Q: What surface of the target does this nanobody cover, and what are the two starting sequences?
Target, NADH-quinone oxidoreductase subunit C from Bacillales (possibly one domain of it): MEEHVQLTPLERYVTRIGEKFGESAIENAYINELAKHVPTLVIQKEQWKEVARFLKEDESLHFEYLSNLHGIDYEDRMEMYYHFYSYKHRQNLAVKIVLPRENPSVCSVAEIWGGADWSERETYDLLGIHFAGHPNLTRIMLPDDWVGYPLRKDYVEYDEEV
Starting nanobody: QVQLVESGGGSVQAGGSLRLSCAASGVDGSLDPYGWFRQAPGKQREFVAAIFSETDSTYYADSVKGRFTITRDNAKNTMYLQMDSLKPEDTAVYYCNAKLHPTRTTSYDYWGQGTQVTVSS

Predicted starting complex, target first:
């Protein structure tokens, strides 16, 4: 009996997304060996919402669970990080979206995964990344009149002078 | 009415440790998130740490990261701030803060009275 050469999970994701959205939707693809070898895709921010919808709805992908969502400030850019799991296929996937530091904005996925609603507000509140289309993008932790975003690398704490 | 009461403040030598507690009372629902803020003399109130139980996330200001740990005991409705490797610049009044979100669009904001932390050289 001859065995088929099987694509790795990463190769399958790249192929399936590329077929639907074209190769330009994927800016980079790699195995993150420092994060338990999770397959990682860097997705073009302008296509993210439609790619995200496809990640959940496509039967061969079927990522029904968003297990982690956070923002990262790298000083020269910001990034969004998402980690997904498919119980149907027993597979994981990380997605990164690269954002400019000036006016960082990305489409909300809260309408696709309800668990993103609160996590996007946490990220907005503390880092100042905007989520376009979020149903209620307001601060959760910091008071409404708080100036700035305390997790940013360029955040400045003000002194009260006598 | 909801009340937050801080405890565990005091005086300690540099390099020492303190554990602050924030006990919540007067609420049937869960408070989330909880945060610690501090204010040193002549300075604006600053963010120290937050714990978001709904998302299982913790956040720390750069000035305390690696030295402070925020935790929550849901059974006691109490949040803690473990402060290790304390420095004189950590001297401040520490305030507990918590939110009650009855809906996704409505929130109530609660503050404790503050507890003094003093770190000597």

A: It covers a mostly greasy patch with a charged rim. Loop residues I140, M141, L142, P143 and W146 form the nonpolar centre, with W118 and L126 on neighbouring helices. E122 adds negative charge beside them, and E157, D159 and E160 make a second acidic stretch, near K153. The nanobody reaches this surface with its three CDR loops and part of its framework. Numbers simply count along each chain, not by an antibody scheme. Everything said here about binding, structures and outcomes alike, comes from computational prediction, not from measurement.

Q: Take Y34F first, in the binder's CDR1. The ring stays and the hydroxyl goes. How does the variant compare with the starting design?

A: It is predicted to bind about equally well, so Y34 stays. Y34 makes only slight contact with the target's M141, and F34 does the same. The hydroxyl has no predicted partner on the target, which probably explains why losing it matters so little.

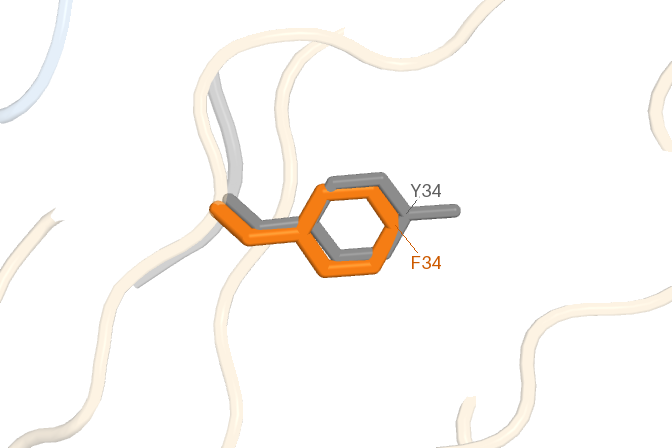
Close-up of Y34F, with the old side chain in gray and the new one in orange; target residues would be blue, but none is close enough to be drawn. The close-ups each come from a single predicted structure, whose polar contacts are dashed; the text goes by what most predictions agree on, which may be fewer bonds.

Q: Next is K99S in CDR3, a long, positively charged side chain traded for a short polar one. What happens?

A: The modelled interaction gets weaker, and K99 is retained. K99 lies against the target's M141 and its side chain hydrogen-bonds to that residue's backbone. S99 bonds to the backbone of I140 instead and loses the contact with M141. A likely reason is that serine is too short to replace lysine's reach. Contacts elsewhere shift too, including loss of the G42 bond to E160, so the swap's local effect may not be the whole story.

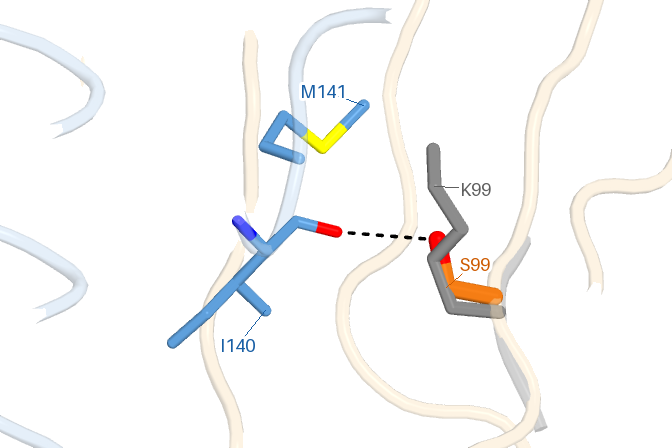
Close-up of K99S beside the target's I140 and M141.

Q: T105S, also in CDR3, removes one methyl group and keeps the hydroxyl. Does the prediction notice?

A: Hardly: the variant scores level with the incumbent, which keeps T105. Either side chain only grazes the target's N136, so a small trim there plausibly costs little. The salt bridge between the binder's K43 and the target's D159 disappears from this model, yet the predicted binding holds.

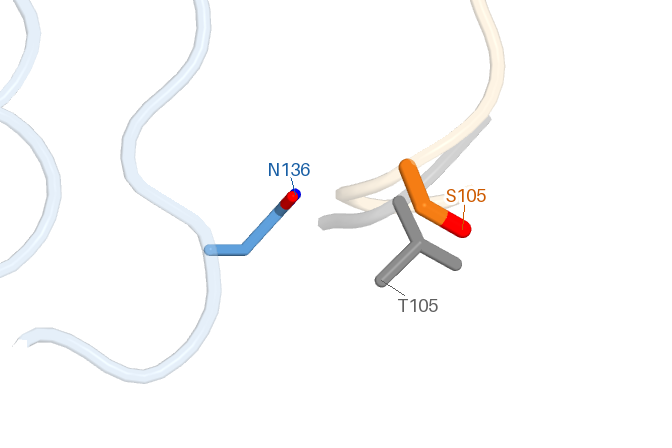
Close-up of T105S near the target's N136.

Q: In CDR2, T55N replaces a small hydroxyl side chain with a larger amide. Is it a better or a poorer predicted binder?

A: A poorer one, so T55 remains. T55 hydrogen-bonds to the target's E122 and rests against it. N55 loses both interactions and has only slight contact with S67 and S119, while neighbouring E54 loses its contact with W118. The lost bond to E122 is the likeliest cause: asparagine is polar too, but it doesn't restore that link in the model.

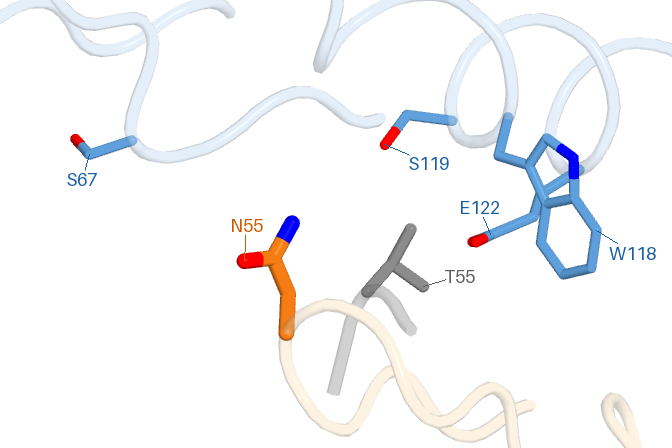
Close-up of T55N with the target's S67, W118, S119 and E122.

Q: P33W puts a large aromatic ring in CDR1 where there was a compact proline. How does it fare over such a greasy part of the target?

A: It is expected to be a much weaker binder, and P33 is kept. P33 sits against the target's I140 and M141. With W33, the prediction no longer settles on a reliable placement, so no new contacts can be read from it. Tryptophan suits nonpolar surfaces in general, but its bulk may be too much for this spot.

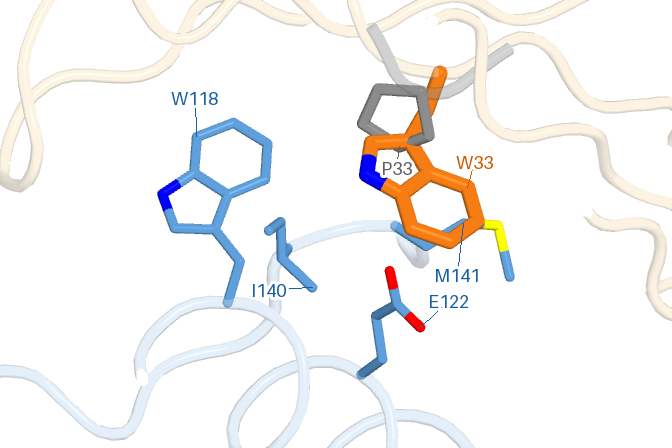
Close-up of P33W with the target's W118, E122, I140 and M141.

Q: F52E, in CDR2, exchanges an aromatic ring for a negative charge. What does the prediction make of that?

A: The variant is far inferior by the score, and F52 stays. F52 touches four target residues: E122, L126, I140 and M141. Once E52 replaces it, the model again gives no dependable binding arrangement. The swap removes a nonpolar side chain from a largely nonpolar site and brings a negative charge towards E122, and either change could plausibly hurt.

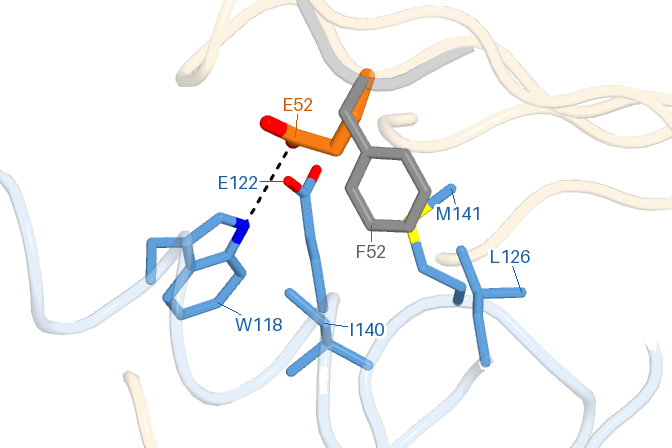
Close-up of F52E with the target's W118, E122, L126, I140 and M141.

Q: R104E, in CDR3, reverses a charge outright. Is that as disruptive?

A: No, predicted binding is essentially unchanged, and R104 carries on in the incumbent. Here the binder's backbone does the work, hydrogen-bonding to the target's R121 and N136. E104 keeps the backbone bond to N136 but loses the one to R121. Since these bonds don't come from the side chain, its charge probably counts for less. The K43 salt bridge with D159 is absent here too, again with no clear penalty.

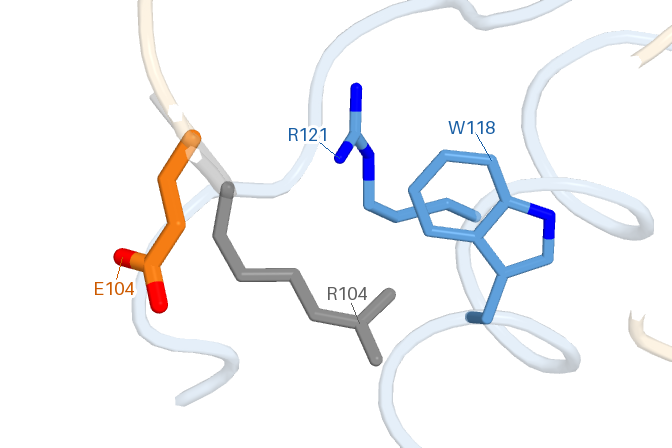
Close-up of R104E with the target's W118 and R121.

Q: Back to position 52: F52N is polar like glutamate but uncharged. Where does it land?

A: It is predicted to bind worse than the incumbent, though the drop isn't as severe as with F52E. F52 is therefore retained. N52 gains a hydrogen bond to the target's E122 and still touches E122 and M141, but it loses L126 and I140. Elsewhere, D62 gains a salt bridge with K153, while N97 loses its contact with M141 and K99 its bond to the M141 backbone. The new polar links apparently don't make up for the lost nonpolar contact.

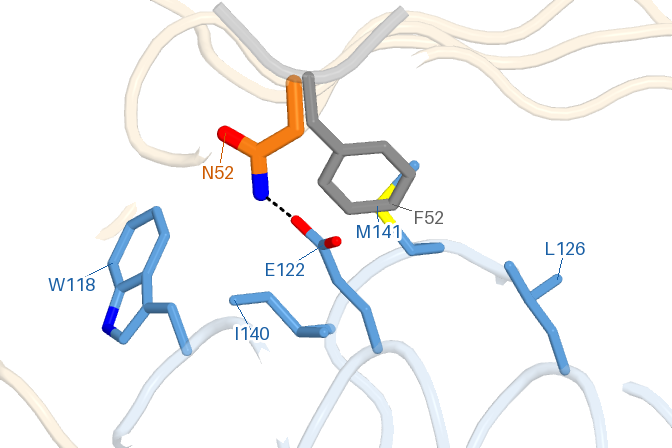
Close-up of F52N with the target's W118, E122, L126, I140 and M141.

Q: E54V, in CDR2, turns a charged side chain into a nonpolar one. Does the score move?

A: It stays about where it was, and E54 is kept. E54 lies against the target's W118, whereas V54 makes no lasting contact with the target. H101 picks up I140 in this model and K43 loses its salt bridge with D159. Contact between E54 and W118 seems to contribute little, since losing it changes so little.

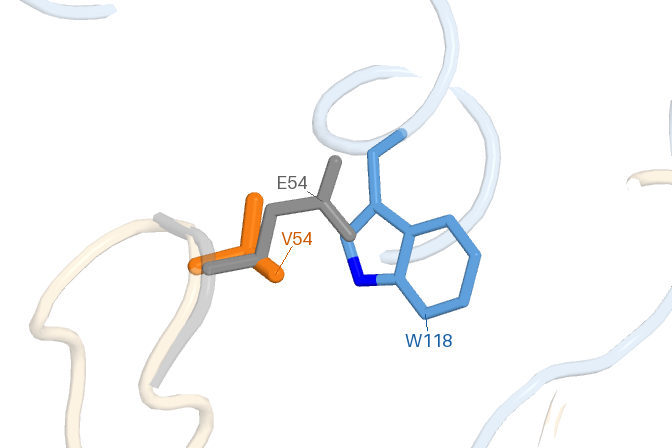
Close-up of E54V near the target's W118.

Q: H101F, in CDR3, replaces histidine with a nonpolar aromatic ring. How does this variant do?

A: It is superior by the score, and F101 enters the incumbent. H101 touches the target's W118; F101 keeps that contact and adds I140. Phenylalanine is the less polar of the two, which plausibly suits a site between an aromatic and an aliphatic residue.

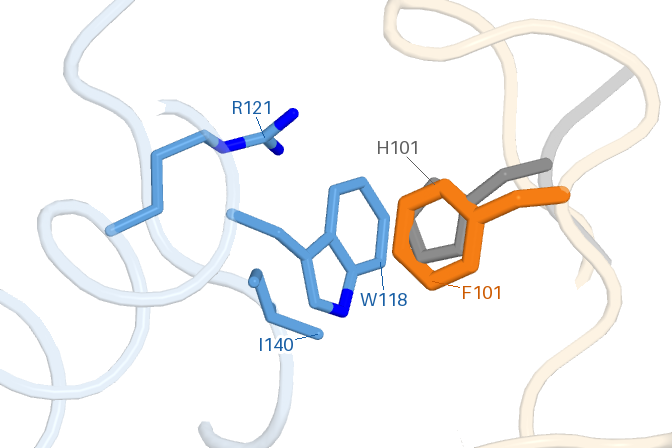
Close-up of H101F with the target's W118, R121 and I140.

Q: With F101 in place, E54R swaps a negative side chain for a positive one in CDR2. What changes?

A: Nothing of note in predicted binding, so the incumbent keeps E54. R54 still rests against the target's W118, as E54 does. Along with E54V, this suggests that the position tolerates negative, positive and nonpolar side chains alike.

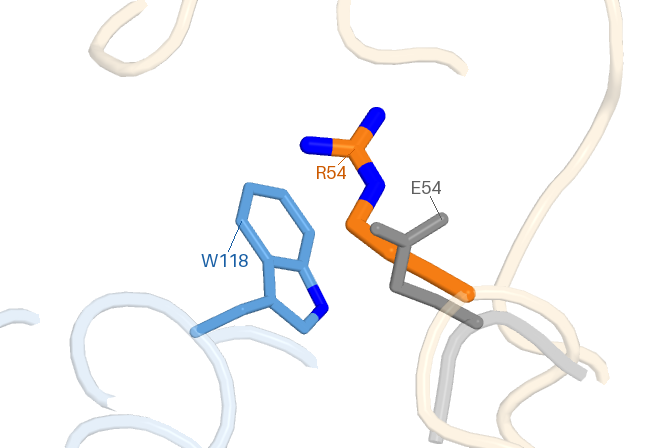
Close-up of E54R near the target's W118.

Q: G35S, in CDR1, adds just a small hydroxyl side chain. Is that a minor matter?

A: Not to the prediction: the modelled interaction gets much weaker, and G35 stays. Both residues touch the target's M141 only lightly, so direct contact doesn't explain the drop. The surroundings do shift. F52 loses L126, N97 loses M141, and K99 gives up its bond to the M141 backbone, while F37, T55 and K99 gain contacts with P143, W118 and I140 respectively. Perhaps there is little room for any side chain here, but that is a guess.

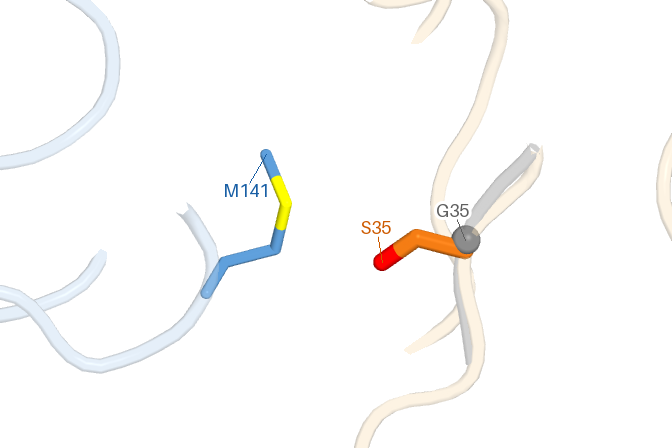
Close-up of G35S beside the target's M141.

Q: Position 55 comes up again with T55S, which keeps the hydroxyl and drops a methyl. Does it follow T55N?

A: It doesn't; the score is nearly identical to the incumbent's, and T55 remains. S55 keeps the hydrogen bond to the target's E122 while losing some of the close contact. Set beside T55N, which loses the bond and is predicted to bind worse, this points to the hydroxyl as the part that matters.

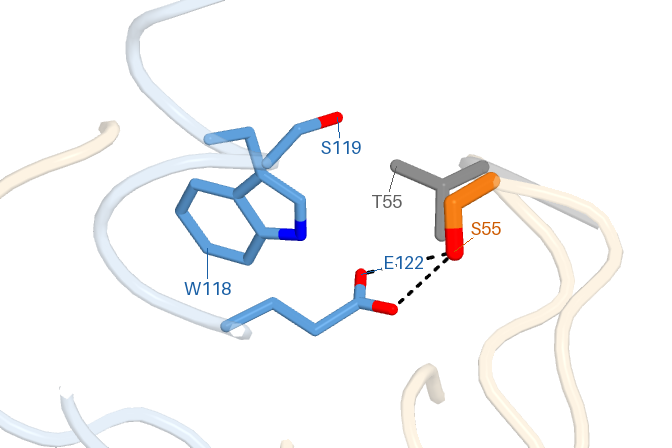
Close-up of T55S with the target's W118, S119 and E122.

Q: Y59H, at the end of CDR2, trades one polar aromatic side chain for a smaller one. What is the result?

A: A better predicted binder, so H59 joins F101 in the incumbent. The listed contacts don't explain the gain. Y59 and H59 both hydrogen-bond to the target's E122 and touch L126 and L151. The only listed difference is that T55 sits less closely against E122, which would hardly be expected to help.

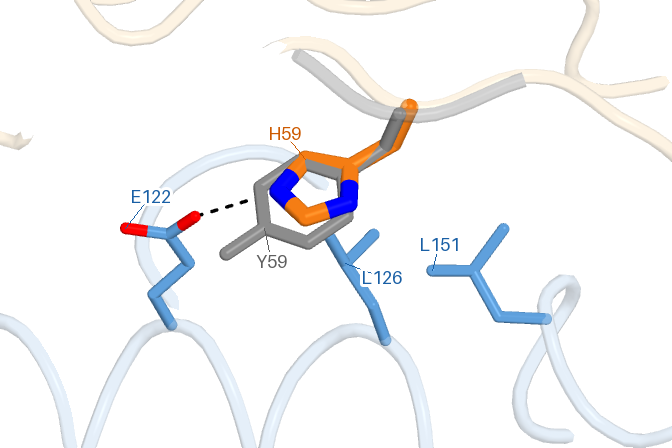
Close-up of Y59H with the target's E122, L126 and L151.

Q: Y34M revisits CDR1, this time removing the aromatic ring altogether. Does that register?

A: Barely, if at all: predicted binding is on a par with the incumbent's, and Y34 stays. M34, like Y34 and F34, only brushes the target's M141. With so little contact at stake, the ring seems dispensable for binding.

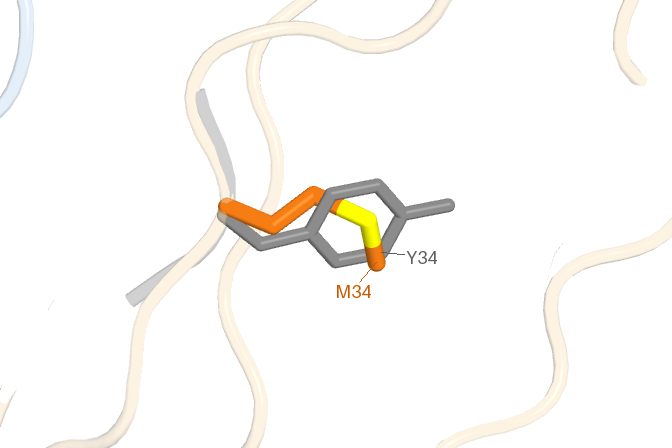
Close-up of Y34M, where no target residue is close enough to be drawn.

Q: F52G strips the side chain from position 52, adding neither charge nor bulk. Can the loop manage without it?

A: The prediction says no: the variant is expected to be a far weaker binder, and F52 is retained. G52 keeps only faint contact with the target's E122 and M141, losing L126 and I140. K99 switches its backbone bond from M141 to L142 and gains a salt bridge with D144, while F37 and N97 lose M141. Glycine brings no unfavourable charge, so the missing nonpolar bulk is itself the probable problem.

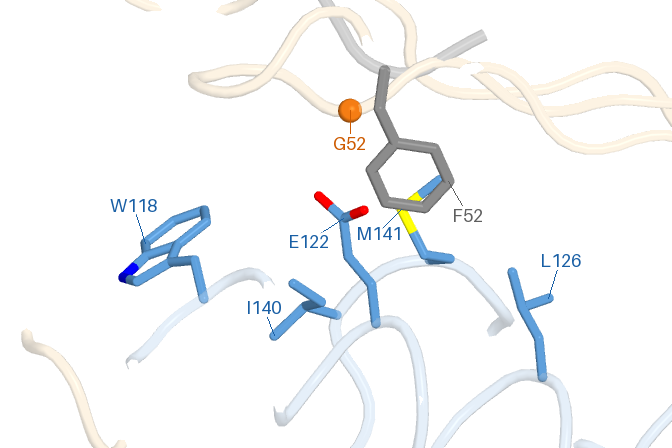
Close-up of F52G with the target's W118, E122, L126, I140 and M141.

Q: Which design comes out on top, then?

A: The incumbent carrying H101F/Y59H, which is predicted to bind far better than the starting design. Its modelled interface is confident, with F52 and F101 on the nonpolar patch and T55 and H59 both bonded to E122.
Final nanobody: QVQLVESGGGSVQAGGSLRLSCAASGVDGSLDPYGWFRQAPGKQREFVAAIFSETDSTHYADSVKGRFTITRDNAKNTMYLQMDSLKPEDTAVYYCNAKLFPTRTTSYDYWGQGTQVTVSS

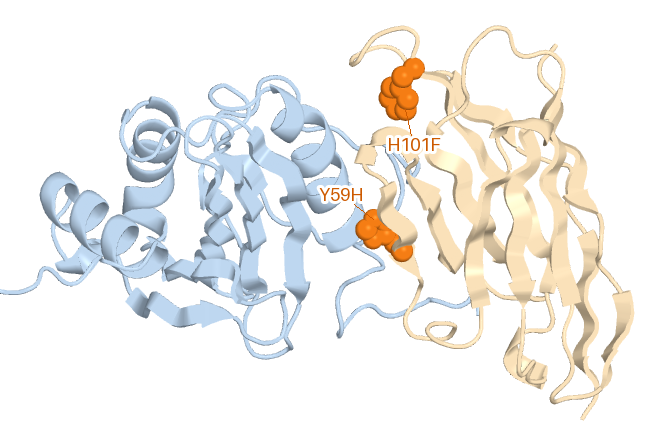
The whole final complex, with the target in pale blue, the binder in pale orange and the side chains changed from the start, F101 and H59, as orange spheres.

Q: What does this target want from a binder?

A: The predictions favor a nonpolar centre framed by a few well-placed polar links. Position 52 needs a large nonpolar side chain against L126, I140 and M141; phenylalanine outscores glutamate, asparagine and glycine there. Position 101 favors phenylalanine over histidine, beside W118 and I140. Position 55 wants a small hydroxyl side chain to bond with E122, as threonine and serine do and asparagine doesn't. Histidine is preferred to tyrosine at 59, for reasons the contacts leave open. Lysine at 99 outscores serine, probably through its reach to the M141 backbone.

What to avoid is bulk at 33, where tryptophan fares badly, and serine in place of glycine at 35, although a single swap at each is thin evidence. Positions 34, 54, 104 and 105 tolerate the changes tried, which makes them freer places to vary. The K43 salt bridge with D159 is no reliable guide either, since several variants lose it without a clear change in predicted binding.